Mutating a minibinder against an Actinomycetes carrier domain-containing protein

Target sequence: MMSAQSPEAIIQAHWCDVLGVEEALPEDGFFELGGHSLLAIELLERIESELGIEIPADVLFVEGTLSAVLNAAGKAMAQ

Starting binder: PSEEERIREEGEEIEEKGEEKIDEGESLEDVIEVVYRAFRDLPKEVGEENKRILAIIFSDVIETVKEYFRRKEEEQ

Computed backbone of the complex, before any changes:
């Protein structure tokens, strides 16, 4: 059995990797931590590719927090 | 037209799509999605350097849209 990471752990890993940070806290803001539009697209593409879901762009570009991304991913996966 | 002028015209198209959806009465979320897809779906022939330039315009459009809806909410 392959080790299965939770969707949350997968997203946190991509968030950290894209932003170059060591930890991901729910209240962290993508753009406040130095993110920009190209990195935001990269993050969304990584998450969507690995989890097979689509996250609405406003989740990141308007709300912008890790918790918002995690919540949206959970909703998309419940479909 | 020069490469810089063509890039400016592409950036203006992104801006116009945002304004068009605002004029159509679309929600904040729907306007953001349209502008995002206009930028995301740029052909790969645009190139990395040009896409970085257009990303600045895209970011400005996103912030303008957010500010428009924030002010509209304050007026009501």
């Amino acid at each position: 059995m392959m080790s299965a990471q939770s969707p949350e752990a997968i997203i946190q890993a991509h968030w950290c990797d894209v932003l170059g940070v060591e930890e991901a806290l729910p209240e962290d803001g993508f753009f406040e931590l130095g993110g920009h539009s190209l990195l935001a697209i990269e993050l969304l593409e990584r998450i969507e590719s690995e989890l097979g879901i689509e996250i609405p762009a406003d989740v990141l570009f308007v709300e912008g927090t890790l918790s918002a991304v995690l919540n949206a991913a959970g909703k998309a996966m419940a479909q | 037209p020069s490469e810089e002028e063509r890039i400016r015209e592409e950036g203006e198209e992104i801006e116009e799509k945002g304004e068009e959806k605002i004029d159509e009465g679309e929600s904040l979320e729907d306007v953001i999605e349209v502008v995002y897809r206009a930028f995301r779906d740029l052909p790969k022939e645009v190139g990395e350097e040009n896409k970085r330039i257009l990303a600045i315009i895209f970011s400005d459009v996103i912030e303008t849209v957010k500010e428009y809806f924030r002010r509209k909410e304050e007026e009501q």

All structures and binding effects described here come from computation rather than measurement.

1. What happens when the binder takes L28→T and I32→V, both in helix 2? It is predicted to bind far worse. L28 rests against target V62, and I32 against target A57, D58 and V62. Both replacements are smaller and may cover this patch poorly, but the variant cannot be placed reliably, and neither mutation can be singled out. The starting binder remains the parent sequence, the best design so far, on which each trial builds.

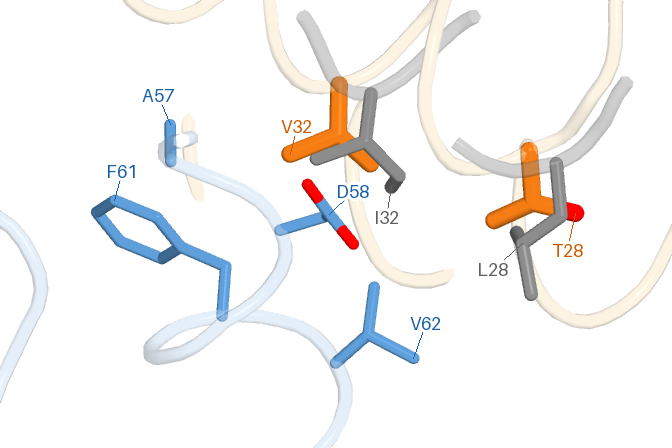
Binder I32→V and L28→T near target A57, D58, F61 and V62, with old side chains gray, new ones orange and target residues blue. Only one of the repeated predictions is pictured each time, with dashes for its possible hydrogen bonds; the text counts only contacts that most of the models share.

2. How does the binder fare with F39→I in helix 2 and K66→I in helix 3? The modelled interaction gets weaker, and both are dropped. F39 lies against target L38 and I41, while K66 touches target V62 and hydrogen-bonds to the backbone of F61. An isoleucine side chain cannot make that bond, though either mutation could be responsible.

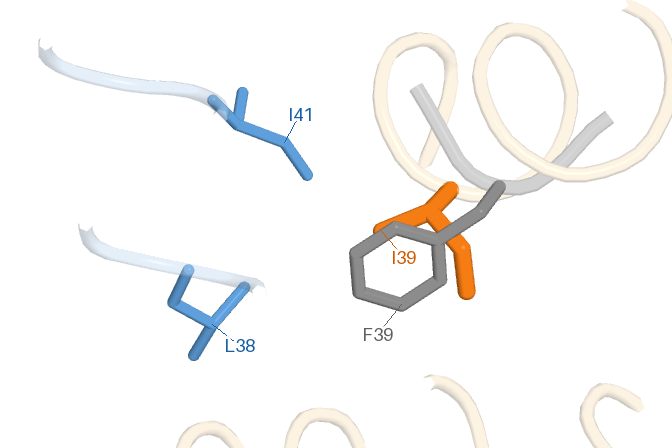
Binder F39→I beside target L38 and I41.

3. What do Y36→M in helix 2 and R52→F in helix 3 do together? They bring a large predicted loss and are discarded. Binder Y36 meets target L44, A57 and F61, and binder R52 leans on target L38. Flexible methionine may fill the hydrophobic site less well than a ring, but the pose is uncertain and the two effects are not separated.

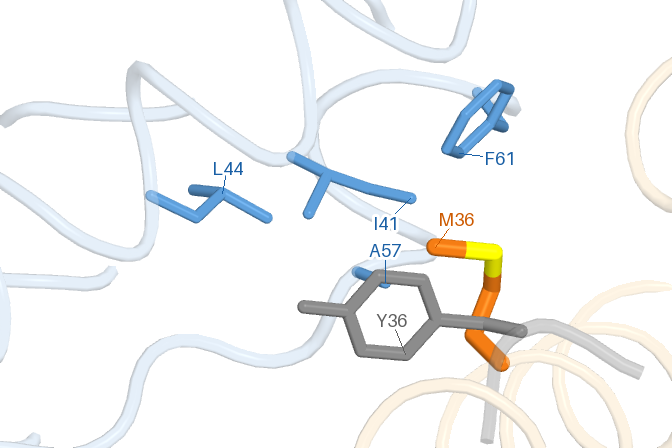
Binder Y36→M with target I41, L44, A57 and F61.

4. What about I32→W on its own? This is expected to hurt greatly, so the binder keeps I32. The isoleucine fits against target A57, D58 and V62. Tryptophan is also hydrophobic, but its double ring is probably too bulky here, and no dependable pose emerges.

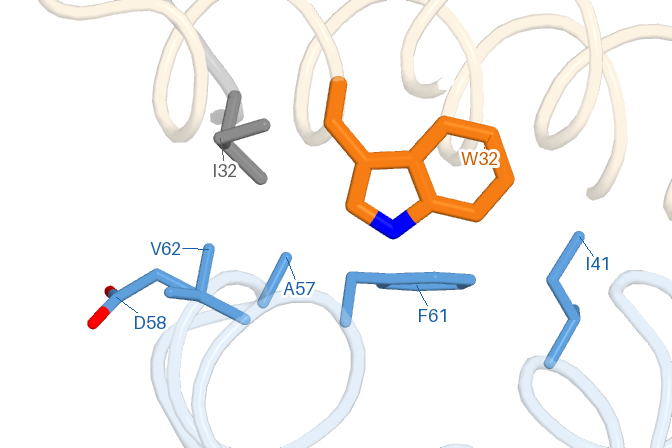
Binder I32→W, overlaid on the earlier design's pose, with target I41, A57, D58, F61 and V62.

5. How do two lysines, E33→K in helix 2 and S59→K in helix 3, affect the binder? They are predicted to diminish binding sharply, and neither stays. Binder E33 hydrogen-bonds to the backbone of target A57, and binder S59 to target S37. Lysine cannot accept hydrogen bonds as these side chains can, so either link may suffer.

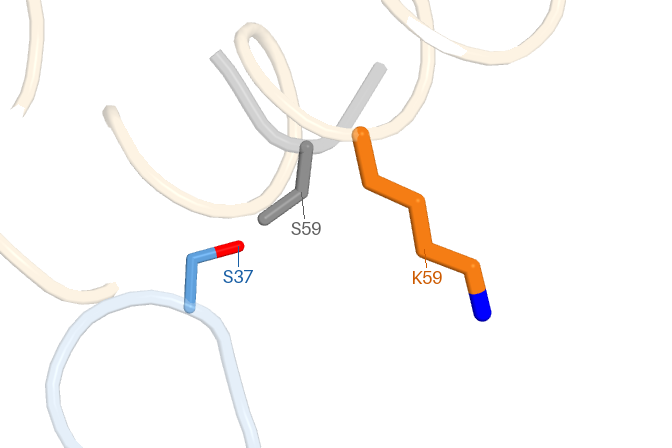
Binder S59→K beside target S37.

6. What follows from R37→H in helix 2 with F58→S in helix 3? The modelled interaction gets much weaker, leaving the parent sequence unchanged. Binder R37 forms a salt bridge with target E54, and binder F58 covers target S37 and F61. Histidine is shorter and usually neutral, while serine gives up the whole ring; either could account for the result.

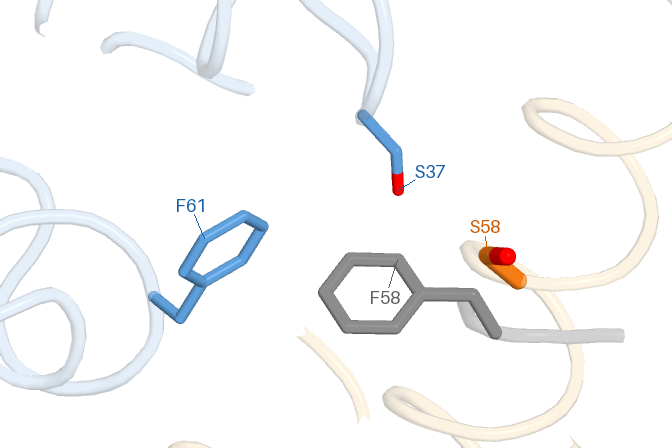
Binder F58→S with target S37 and F61.

7. What is the effect of S59→L alone? The binder is predicted to bind worse, and the leucine is rejected. The variant's placement is unclear, but leucine has no polar group to replace the serine's hydrogen bond with target S37. This spot seems to call for a polar partner.

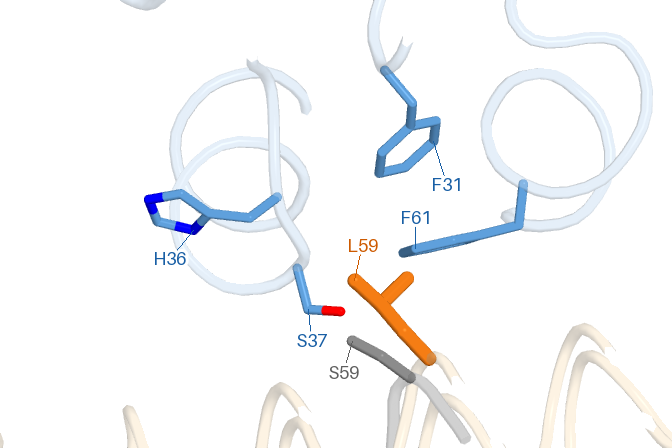
Binder S59→L among target F31, H36, S37 and F61.

8. How does R40→Q, in helix 2, turn out? It gives a large predicted loss and is not kept. Binder R40 only grazes target E45 and E54, so direct contacts explain little. Removing a positive charge near two glutamates may be the cost.

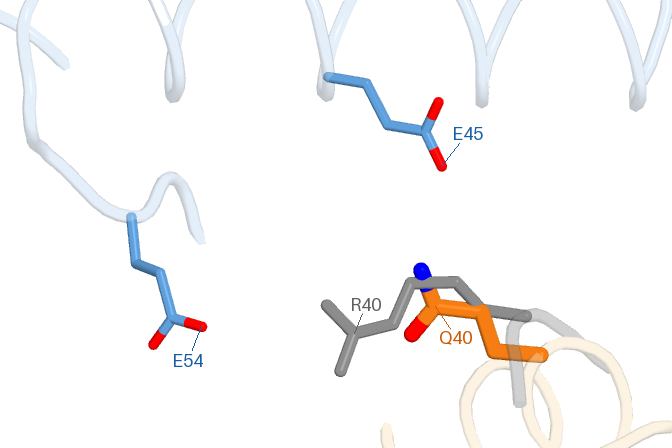
Binder R40→Q, overlaid on the earlier design's pose, near target E45 and E54.

9. What does E29→M do in helix 2? It is expected to hurt badly, and E29 stays. This binder glutamate touches target D58, bringing two negative charges close. Methionine would remove that repulsion, yet the variant has no trustworthy pose, and the contacts do not explain the outcome.

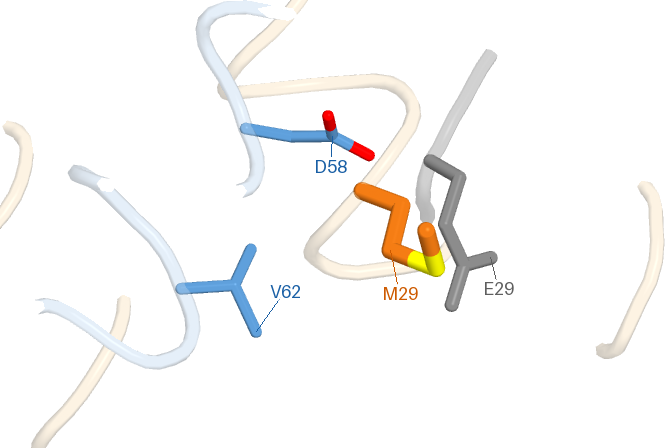
Binder E29→M near target D58 and V62.

10. And E33→L by itself? Predicted binding is far worse, so the mutation is dropped. Binder E33 hydrogen-bonds to the backbone of target A57, which a leucine side chain cannot do. Leaving that backbone group without its partner is a plausible cause.

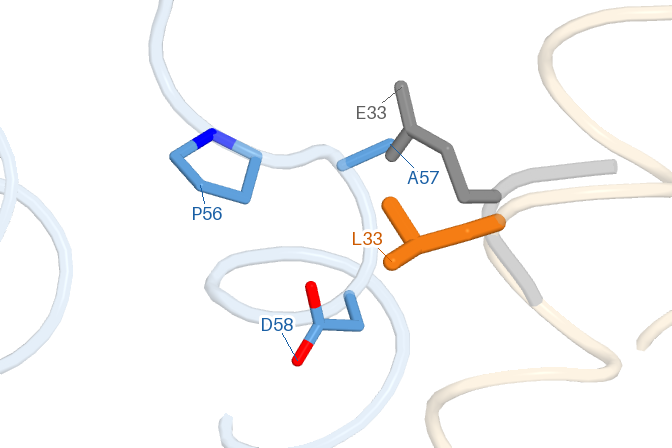
Binder E33→L with target P56, A57 and D58.

11. What comes of Y36→F? It is predicted to diminish binding, and the binder retains Y36. Phenylalanine still offers a ring to target L44, A57 and F61, lacking only the hydroxyl. That group appears to matter, although the parent sequence shows no hydrogen bond from it to the target.

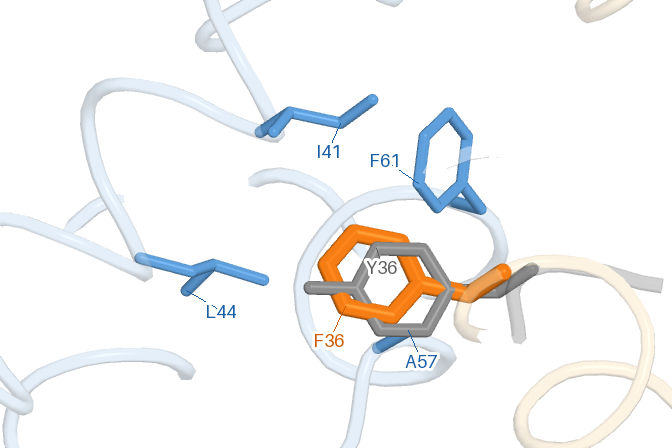
Binder Y36→F with target I41, L44, A57 and F61.

12. How does the binder respond to I32→Q with F39→M? The modelled interaction weakens greatly, and both are set aside. Glutamine puts a polar amide where I32 meets target A57, D58 and V62, and methionine replaces the ring beside target L38 and I41. Either could loosen the hydrophobic fit.

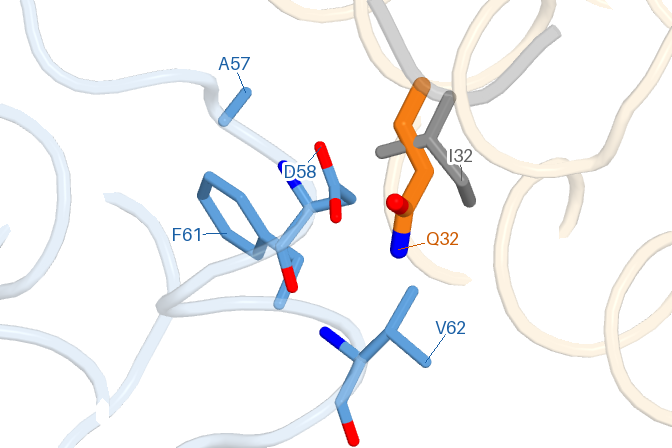
Binder I32→Q, overlaid on the earlier design's pose, with target A57, D58, F61 and V62.

13. What results from E33→W in helix 2 and I62→N in helix 3? There is a large predicted loss, and neither is adopted. Like leucine, tryptophan lacks the carboxylate with which binder E33 reaches the backbone of target A57. Binder I62 only brushes target F61, but a polar asparagine there could also contribute.

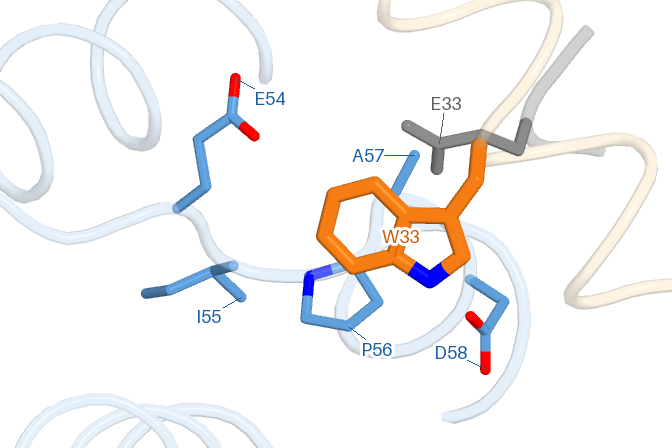
Binder E33→W, overlaid on the earlier design's pose, with target E54, I55, P56, A57 and D58.

14. What does F39→D do alone? The binder is predicted to bind much worse, so F39 remains. Its ring lies against target L38 and I41. A short, charged aspartate probably suits these nonpolar neighbours poorly, though the variant's position is unresolved.

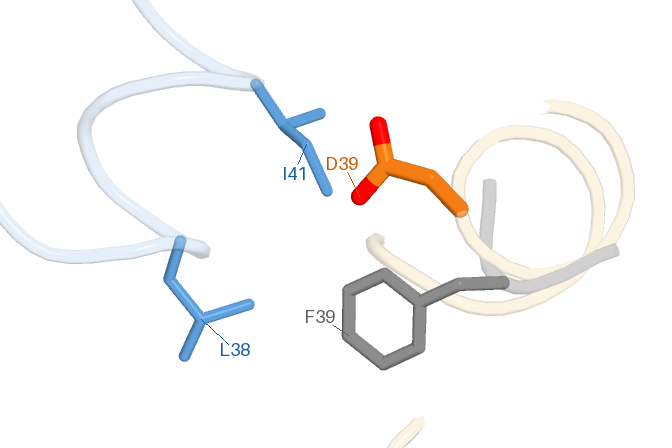
Binder F39→D, overlaid on the earlier design's pose, beside target L38 and I41.

15. What happens with E29→A in helix 2 and S59→D in helix 3? The pair is predicted to boost binding greatly, and the variant becomes the parent sequence. Binder A29 still touches target D58, now without a like charge. Binder D59 keeps the hydrogen bond to target S37, where a carboxylate may be a better acceptor than serine's hydroxyl. Binder R40 also settles against target I41. This trial alone cannot divide the credit.

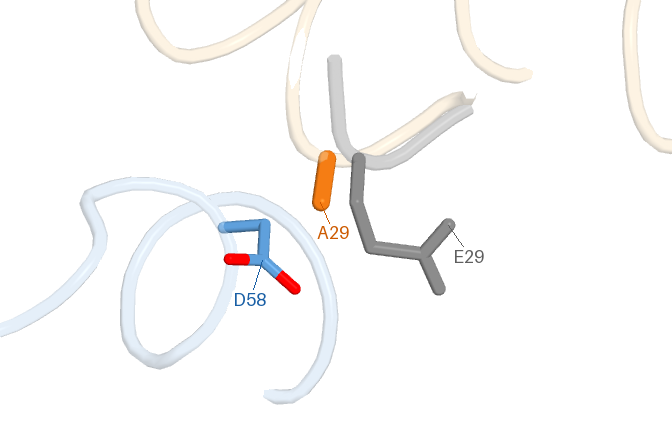
Binder E29→A beside target D58.

16. What if A29→E restores the glutamate while D59 stays? The modelled interaction is about the same, and the parent sequence keeps A29. The like charge returns beside target D58, and binder R52 loses touch with target L38, at little apparent cost. Since this variant differs from the start only by S59→D, that mutation seems to supply the previous predicted gain.

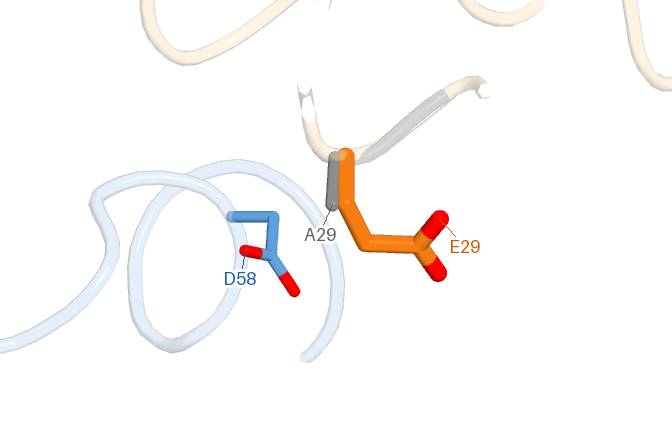
Binder A29→E beside target D58.

17. What does S2→T do, in the loop at the binder's N-terminus? It is expected to help and joins the parent sequence. Neither residue contacts the target steadily, so any effect is presumably indirect. Binder I32 shifts from target V62 to F61, binder L54 gains target L38, and binder A55 gains target H36, while binder F39 leaves target L38 and I41. Why an added methyl group so far away should do this is unclear.

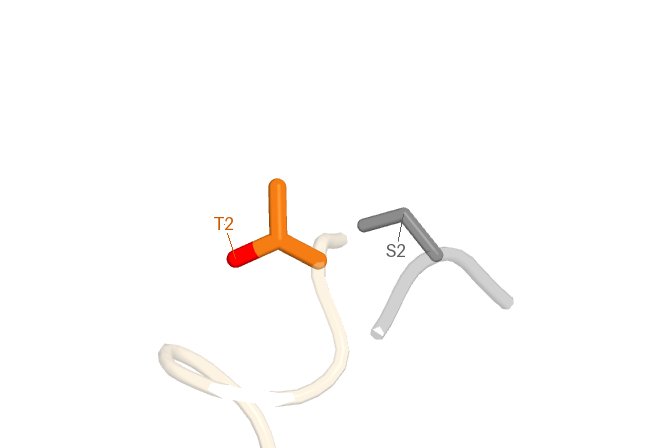
Binder S2→T, with the old binder overlaid on the new pose and no target residue near enough to draw.

18. How does R40→K fare? It brings a large predicted loss, so R40 stays. Lysine keeps both the positive charge and the contacts with target I41 and E45, but the shifts at binder I32, F39, L54 and A55 from trial 17 are reversed. Taken with R40→Q, this suggests that charge alone is insufficient and that arginine's reach or broad guanidinium group matters.

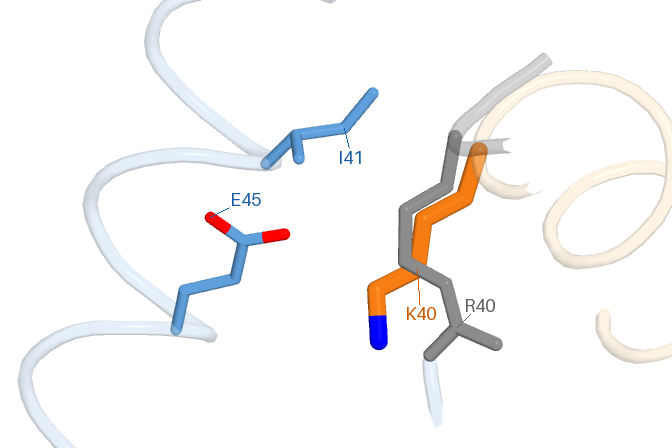
Binder R40→K with target I41 and E45.

The best design comes from trial 17 and carries S2→T, E29→A and S59→D. It has a confidently modelled interface and is predicted to bind far better than the start.

Final binder: PTEEERIREEGEEIEEKGEEKIDEGESLADVIEVVYRAFRDLPKEVGEENKRILAIIFDDVIETVKEYFRRKEEEQ

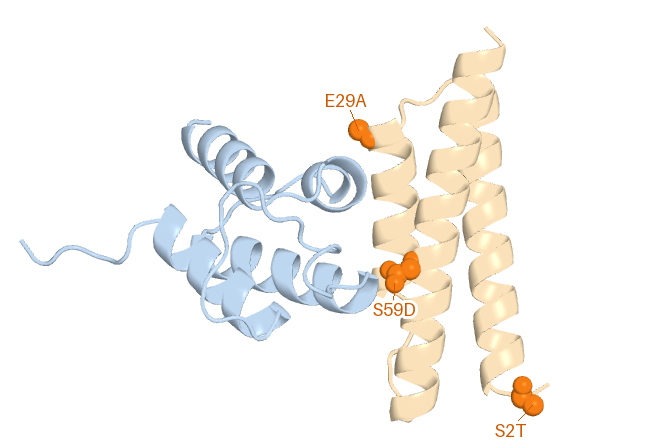
The whole final complex, with the target pale blue, the binder pale orange and side chains that differ from the start as orange spheres.

What does this target want from a binder? The predictions favor a hydrophobic centre with well-placed polar partners around it. Binder I32, Y36 and F58 converge on target F61, with Y36 also meeting target I41, L44 and A57. Position 32 favors medium-sized isoleucine over tryptophan, and position 36 favors tyrosine over phenylalanine. Binder L28 covers target V62, binder I62 adjoins target F61, and binder L54 and A55 cover target L38, though none of these, nor F58, is tested alone.

Among polar residues, the predictions most clearly favor aspartate at binder position 59, which in the final design touches target H36 and hydrogen-bonds to both the side chain and backbone of target S37. They also favor binder E33 for the backbone of target A57, and binder R40 beside target I41 and E45. Binder K66 hydrogen-bonds to the backbone of target F61. Position 29 accepts alanine or glutamate alongside D59, and threonine is preferred to serine at position 2 for no evident reason.

The predictions argue against leucine at binder positions 33 or 59, glutamine or lysine at 40, and, in the starting design, methionine at 29 or aspartate at 39.